Side-chain changes in a minibinder against a Segatella copri nucleotidyltransferase domain protein

The surface this binder covers on the Segatella copri nucleotidyltransferase domain protein runs from a helix with exposed hydrophobic and basic side chains, across strands bearing aspartates, to a histidine-containing loop and another helix.

Target sequence: MQKIGCISAKHSSKLDVLHSICTIFAVETKTIIMKSREYYISLITSHAEELKKNFGIKSLRLFGSVSRNEQKEGSDVDICVDMEPKMFLVVRLKRFLENLLECSVDIVRLHKHINPFLLKEIEHDGIYIIK

The starting binder is a helical design of 74 residues: MREFMYAYAADPEGEGGRVARAIADAQLELGADREEIFRLLVRRFPGLEPSDLREALNIVMSAFERQARYERLQ

A model of the two together, with the target as the first chain:
């Protein structure tokens, strides 16, 4: 078990406050390891056959800040998929990926009326995981 | 038809299509906030799980927020 915090330093009231904050952050930092783009790619890749079978995924791309390795704490993982336009199948996919990745997921489904600026972002940044 | 409907509604009269339309109508016509829309969905679709309605709402609202961002950048 790891918790956010800093290495302990218990000397003055001002340093005690900073020490307490640092101790909390150091413990939480060891528990909250910033996940790399490669971490997400590996997890999704290892489930690719299940994703294709259970959700009808024809293709899946990672895009957005995570695809650029610019993610910050709390960033969503942006996923673009080619799949059937079934709202509650997309809901199930989102839930599956959030459980798998332990991170909030934003799903964009490809369709013929997708915003052209969004499409350009996906095409520029996108990393195919399932193709 | 709104682009969000194309994203989630192969059949506009199916469950997904009716939910997406209800969200779009509430957002665009009433200016309802996310929690007001969620309560509307639960009332209007009692055969659907509230957790599923919540996620559908989040997906559609995220699409609205993306569209709004691109419009501000133009």
């Amino acid at each position: 078990m790891q918790k956010i915090g800093c290495i302990s330093a218990k000397h003055s009231s001002k340093l005690d406050v900073l020490h307490s904050i640092c101790t909390i952050f150091a413990v939480e930092t060891k528990t909250i390891i910033m996940k790399s783009r490669e971490y997400y790619i590996s997890l999704i890749t290892s489930h690719a056959e299940e994703l294709k079978k259970n959700f009808g995924i024809k293709s899946l791309r990672l895009f957005g800040s995570v695809s650029r390795n610019e993610q910050k704490e709390g960033s969503d993982v942006d996923i673009c998929v080619d799949m059937e336009p079934k709202m509650f199948l997309v809901v199930r996919l989102k839930r599956f990926l959030e459980n798998l990745l332990e991170c909030s997921v934003d799903i964009v489904r490809l369709h013929k009326h997708i915003n052209p600026f969004l499409l350009k972002e996906i095409e520029h940044d996108g990393i195919y995981i399932i193709k | 038809m709104r682009e969000f409907m194309y994203a989630y509604a192969a059949d506009p009269e199916g469950e997904g299509g009716r939910v997406a339309r209800a969200i779009a109508d509430a957002q665009l016509e009433l200016g309802a906030d996310r929690e007001e829309i969620f309560r509307l969905l639960v009332r209007r679709f009692p055969g659907l799980e509230p957790s599923d309605l919540r996620e559908a709402l989040n997906i559609v609202m995220s699409a609205f927020e993306r569209q709004a961002r691109y419009e501000r950048l133009q």

All structures and binding effects described here come from computation, and none has been measured in a laboratory. Each variant is made from the best design so far, which I call the template, and is compared with it.

Variant 1. R66P replaces a helix 4 arginine that forms salt bridges with target Asp78 and Asp106 and lies against Phe63, Val108 and Leu118. Predicted binding is sharply down against the template. No reliable pose emerges. Proline removes both the charge and the long side chain, and probably distorts the helix too.

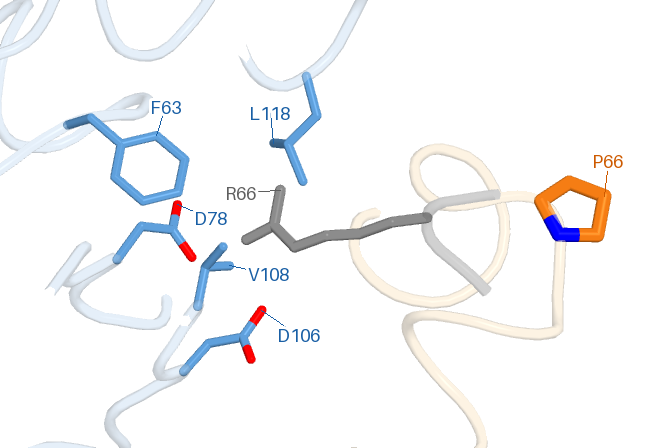
R66P laid onto the earlier pose, with the old side chain gray, the new one orange, and target Phe63, Asp78, Asp106, Val108 and Leu118 blue. The close-ups each come from a single predicted structure, whose polar contacts are dashed; the text counts only contacts that most of the models share.

Variant 2. E13D/Q27R changes a loop glutamate and a helix 2 glutamine, neither in steady contact with the target. When the pair is introduced, predicted binding is greatly improved, and this becomes the template. Asp13 only grazes target Lys86, and Arg27 has no lasting contact. Helix 1 trades contacts: binder Phe4 replaces Tyr6 on target His113, and binder Tyr8 reaches target Pro85 and Arg109. The benefit may be indirect, and neither change can be credited alone.

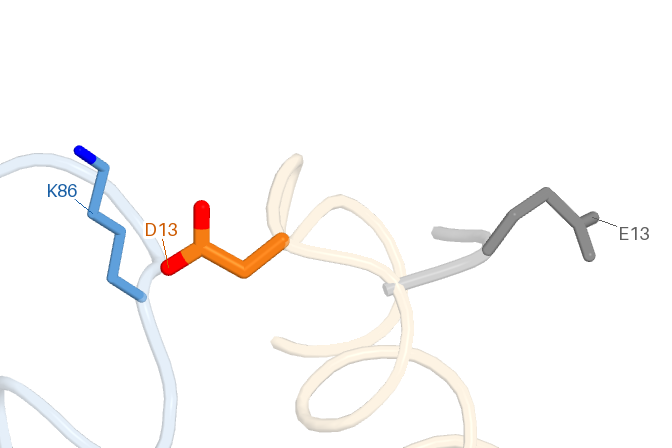
E13D beside target Lys86, with the old binder laid onto the new pose.

Variant 3. E3A trims a helix 1 glutamate that rests on target His113. The variant shows poorer predicted binding. Ala3 just brushes target Asn115, and the contacts that binder Phe4 and Tyr8 had gained disappear, which suggests that the longer side chain helps seat helix 1 in this template.

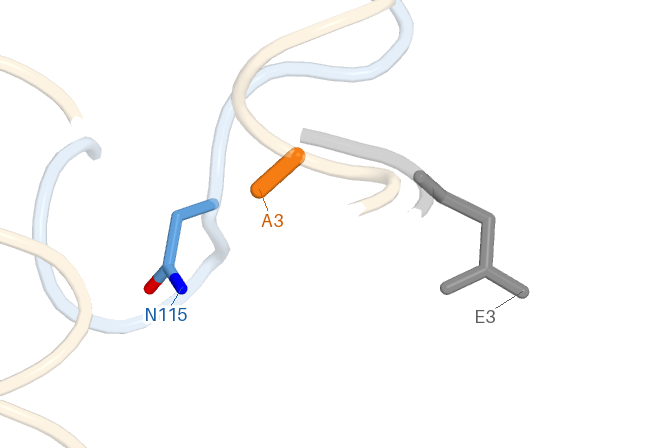
E3A near target Asn115, with the old binder laid onto the new pose.

Variant 4. E55H/I59T alters helix 4. Binder Glu55 touches target Val91 and pairs with Lys94, though it lies near the like-charged Glu98, while binder Ile59 covers target Met87, Val90, Val91 and Lys94. Computed binding is far down. His55 keeps target Val91 and hydrogen-bonds to Arg95, but binder Thr59 hardly reaches the surface. The lost salt bridge and the thinner hydrophobic cover could both contribute.

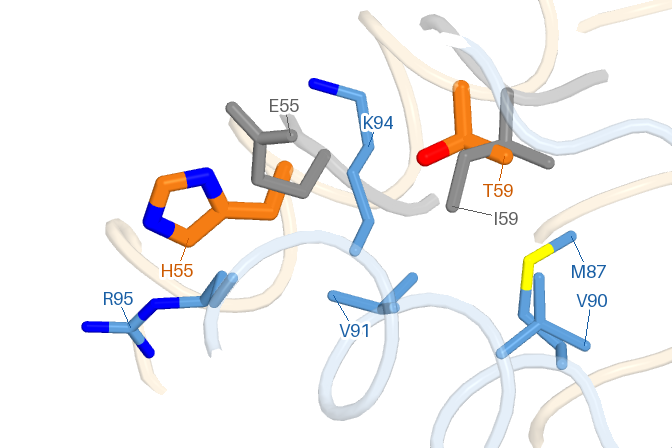
E55H/I59T with target Met87, Val90, Val91, Lys94 and Arg95.

Variant 5. D11E/Y70W changes both ends of the interface. Binder Asp11, in helix 1, touches target Pro85 and Lys86 and hydrogen-bonds to the Met87 backbone. Binder Tyr70, in helix 4, lies on target Asn115, Phe117 and Leu118 and hydrogen-bonds to Glu121. With both changes introduced, modelled binding is greatly weakened. The pose shifts and neither new residue holds a contact, so one or both may be too large for the original fit.

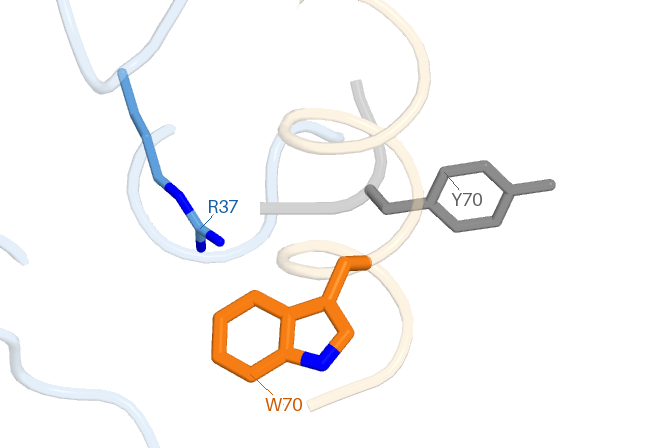
Y70W with target Arg37, the old binder laid onto the new pose.

Variant 6. Q67H replaces a helix 4 glutamine lying against target Asn115. The variant shows essentially unchanged predicted binding and is not kept. His67 hydrogen-bonds to the same asparagine, apparently an even trade between polar side chains.

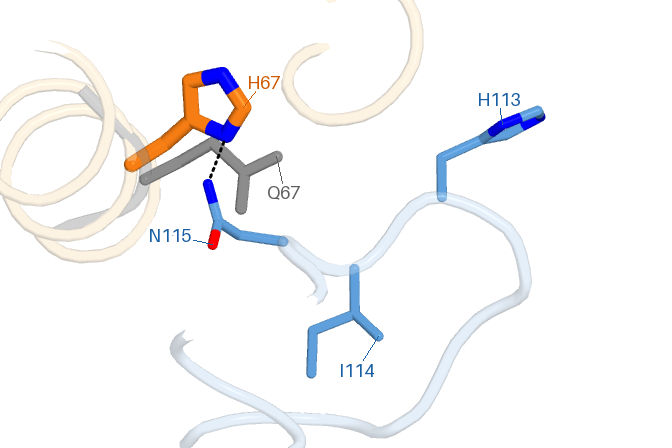
Q67H with target His113, Ile114 and Asn115.

Variant 7. D11L/N58R replaces the aspartate bonded to the backbone of target Met87, along with a helix 4 asparagine that has no steady contact. Predicted binding is steeply down, and the binder cannot be placed with confidence. Leucine's side chain cannot accept that hydrogen bond, a plausible cause, although Arg58 is not tested separately.

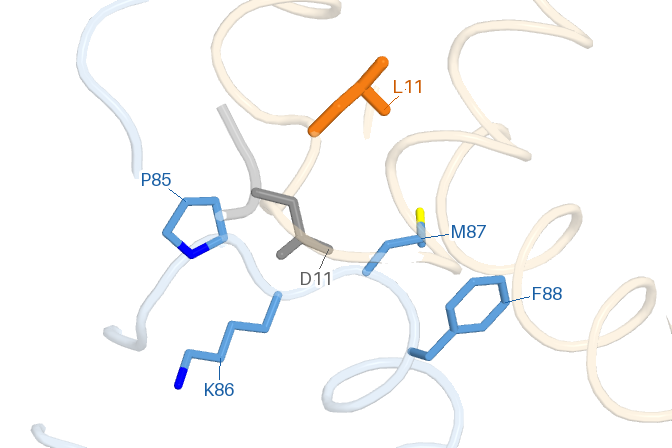
D11L laid onto the earlier pose, with target Pro85, Lys86, Met87 and Phe88.

Variant 8. V19W enlarges a helix 2 valine that touches target Phe88. When it enters the template, computed binding is much weakened. Trp19 reaches target Met87 as well as Phe88, but helix 1 loses contacts with target His113. The large ring probably pushes the binder out of its former seating.

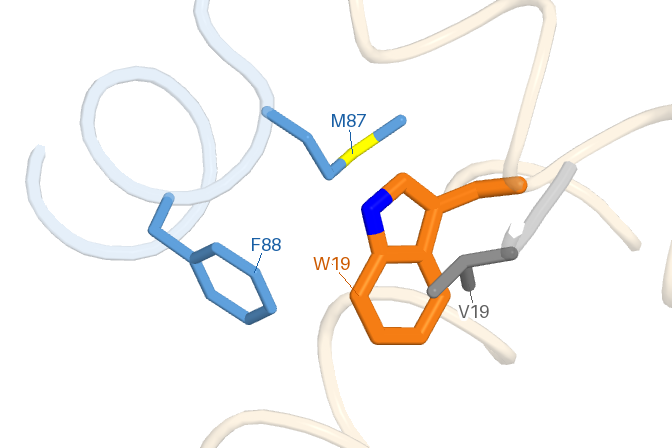
V19W with target Met87 and Phe88, the old binder laid onto the new pose.

Variant 9. Q67D/Y70F changes the glutamine on target Asn115 and the tyrosine bonded to target Glu121. The variant shows poorer modelled binding. Phe70 still lies on target Phe117 and Leu118 but has no hydroxyl for Glu121, and binder Asp67 only skims target Asn115. Either loss could explain the drop.

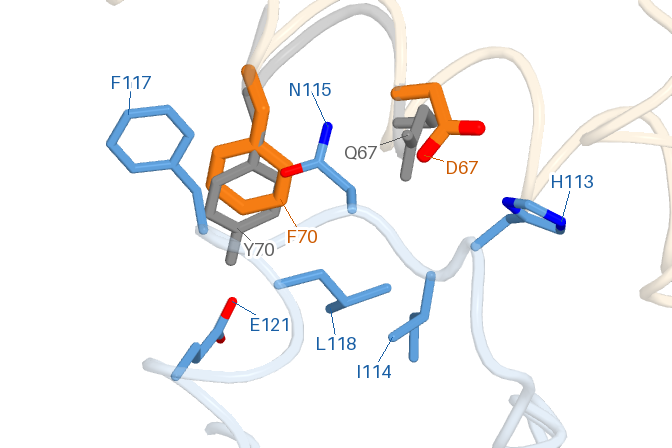
Q67D/Y70F with target residues including Asn115, Phe117, Leu118 and Glu121.

Variant 10. A56L/Y70F enlarges a helix 4 alanine sitting on target Met87 and again removes the hydroxyl that meets target Glu121. Predicted binding is far down, with no dependable pose. Since Y70F is also present in the milder variant 9, crowding by Leu56 is the likelier cause of the extra damage.

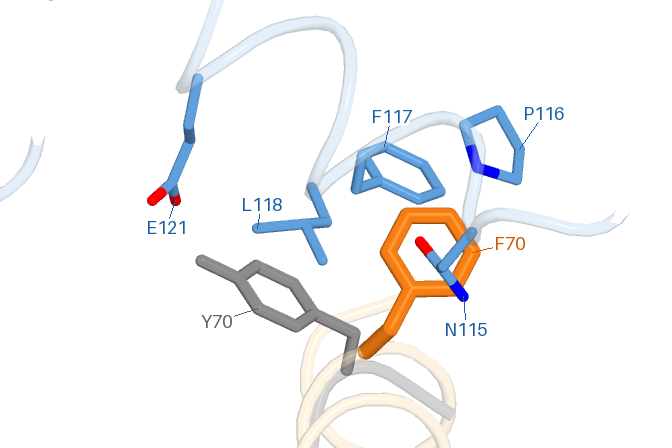
Y70F laid onto the earlier pose, with target Asn115, Pro116, Phe117, Leu118 and Glu121.

Variant 11. L48Y replaces a loop leucine that leans on target Phe88. When it is introduced, expected binding is greatly weakened. Tyr48 still meets that ring, while binder Phe4 loses target His113 and binder Pro12 loses target Lys86. Extra bulk may be responsible, but the contacts do not explain so large a drop.

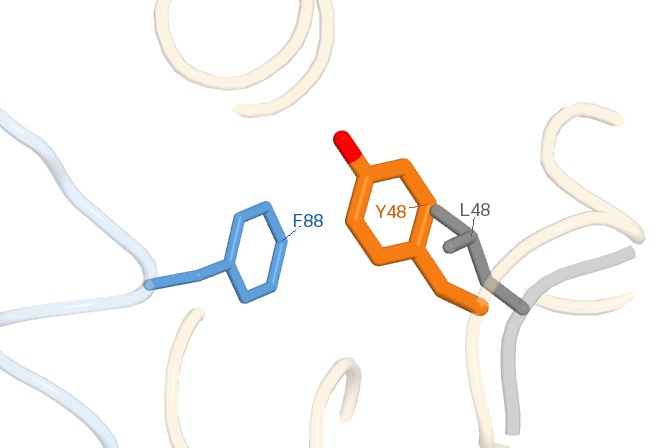
L48Y beside target Phe88.

Variant 12. I59E changes only the isoleucine covering target Met87, Val90, Val91 and Lys94. The variant shows much poorer predicted binding and yields no trustworthy pose. Despite the nearby lysine, the patch is mostly nonpolar, so burying a carboxylate there is probably costly.

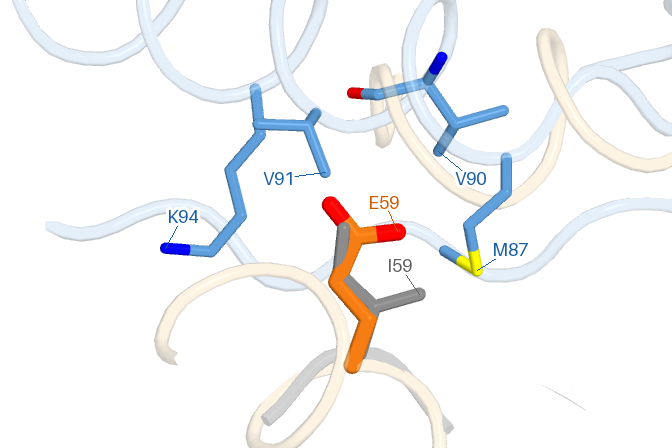
I59E laid onto the earlier pose, with target Met87, Val90, Val91 and Lys94.

Variant 13. D33S/Q67N replaces a loop aspartate with no steady contact and shortens the glutamine on target Asn115. Computed binding is down against the template. Binder Asn67 hydrogen-bonds to target Asn115, yet binder Phe4 and Tyr8 lose the contacts gained in variant 2. The local contacts do not show which change is responsible.

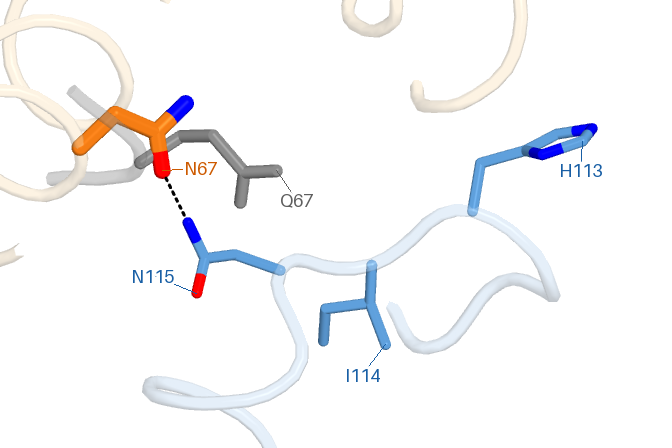
Q67N with target His113, Ile114 and Asn115.

Variant 14. A7R replaces a helix 1 alanine nestled against target His111. With the arginine introduced, predicted binding is severely weakened. Arg7 hydrogen-bonds to target His113, while binder Glu3 and Phe4 lose that histidine. The long side chain seems to displace its neighbours, and its charge may be unwelcome near target Arg109.

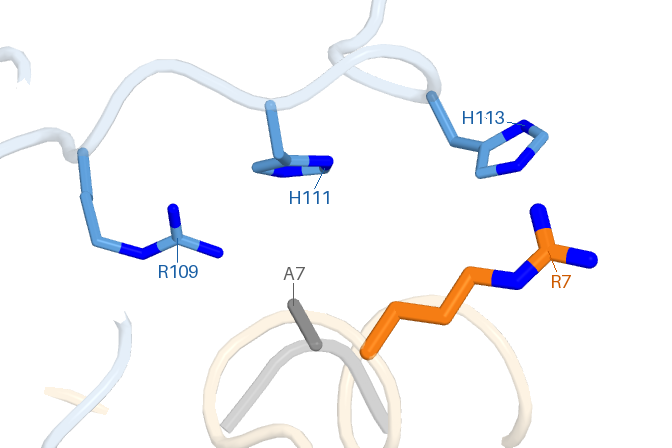
A7R with target Arg109, His111 and His113.

Variant 15. D52W replaces a helix 4 aspartate that touches target Phe88 and forms a salt bridge with Arg95. The variant shows far poorer modelled binding. No credible pose is found, likely because tryptophan both removes the charge pair and needs much more room.

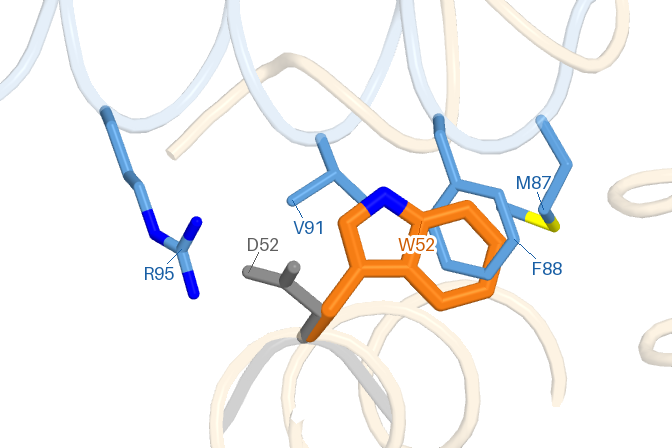
D52W laid onto the earlier pose, with target Met87, Phe88, Val91 and Arg95.

Variant 16. A56I changes the alanine on target Met87, this time alone. Predicted binding is sharply down. Ile56 touches target Met87 and Phe88, but helix 1 rearranges its contacts, with binder Tyr8 leaving target Pro85 and Val90. Together with variant 10, this suggests that position 56 has room only for a small side chain.

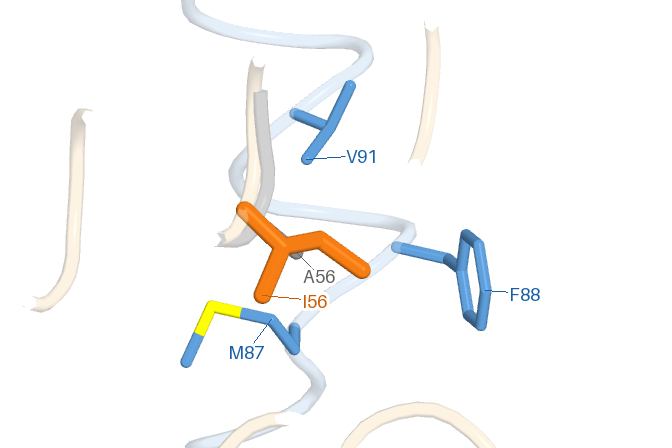
A56I with target Met87, Phe88 and Val91.

Variant 17. P12W replaces a proline in the loop after helix 1 that touches target Lys86. When it is introduced, predicted binding is improved, and this becomes the template. Trp12 spreads over target Pro85, Lys86, Met87, Val90 and Arg109. Binder Asp11 gains a salt bridge to target Arg109, while binder Glu3 and Phe4 leave target His113 and binder Ala7 moves onto it. The loop presumably gives the indole room to cover more nonpolar surface without dislodging helix 4.

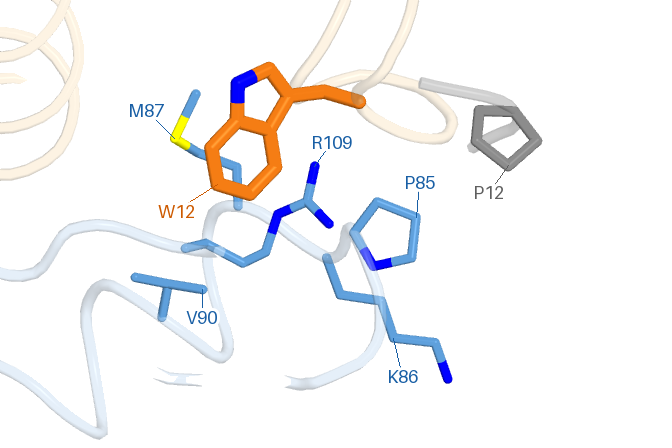
P12W with target Pro85, Lys86, Met87, Val90 and Arg109, the old binder laid onto the new pose.

Variant 18. G16S/I59M changes a helix 2 glycine that grazes target Met87 and Phe88, and the isoleucine now on target Val90, Val91 and Lys94. The variant shows much poorer computed binding. The binder moves, and neither new residue keeps a steady contact. Serine may crowd a close approach, or flexible methionine may fit less well than isoleucine.

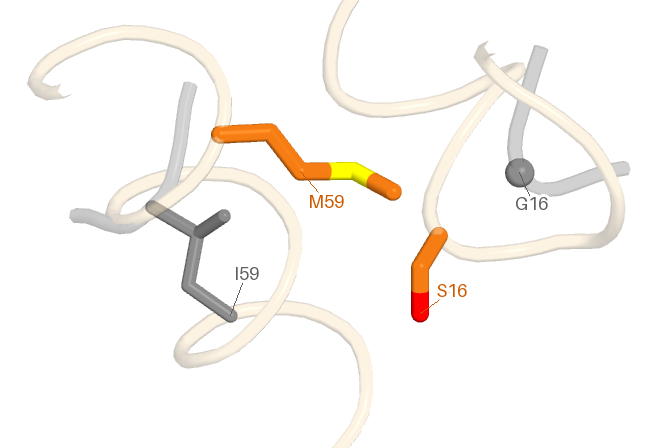
G16S/I59M with the old binder laid onto the new pose and no target residue near enough to draw.

Variant 19. R44E reverses the charge of a helix 3 residue that has no steady target contact. Predicted binding is flat, and the template stays. Glu44 makes no lasting contact either, which probably explains the tolerance.

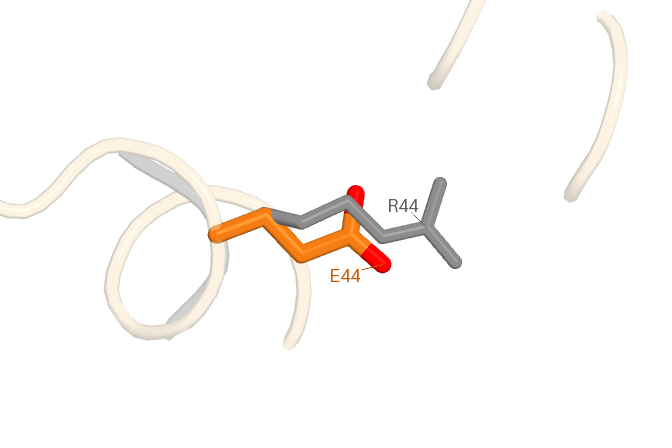
R44E, with no target residue near enough to draw.

The best design carries P12W/E13D/Q27R, has a confidently modelled interface, and is predicted to bind far better than the start: MREFMYAYAADWDGEGGRVARAIADARLELGADREEIFRLLVRRFPGLEPSDLREALNIVMSAFERQARYERLQ

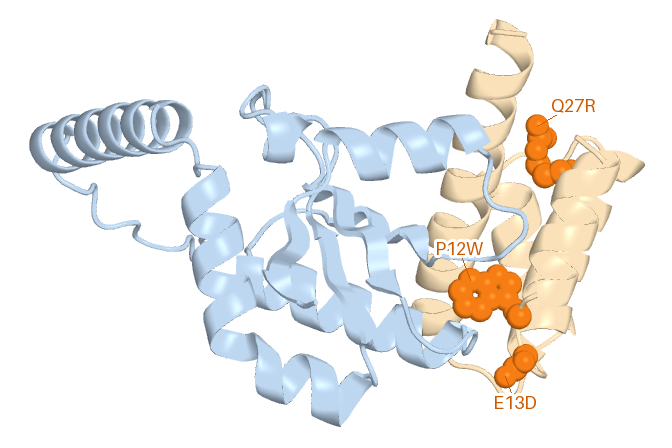
The final complex, with the target pale blue, the binder pale orange and the P12W/E13D/Q27R side chains as orange spheres.

For this target, the predictions favor an interface carried by binder helix 4. At its centre, a small Ala56 and a branched, nonpolar Ile59 fit the patch formed by target Met87, Phe88, Val90 and Val91. Complementary charges flank it, with acids at binder positions 52 and 55 for target Arg95 and Lys94, and arginine at 66 for target Asp78 and Asp106. Tyrosine at 70 offers a ring to target Phe117 and Leu118 and a hydroxyl to Glu121, while position 67 accepts glutamine or histidine.

Outside that helix, the predictions favor tryptophan at binder position 12, aspartate at 11, and the modest sizes of Ala7, Val19 and Leu48. The case for positions 11, 55 and 70 is less certain, because they change only in pairs. The models argue against proline at 66, charge or polarity at 59, and added bulk around target Phe88, even when that bulk makes new contacts.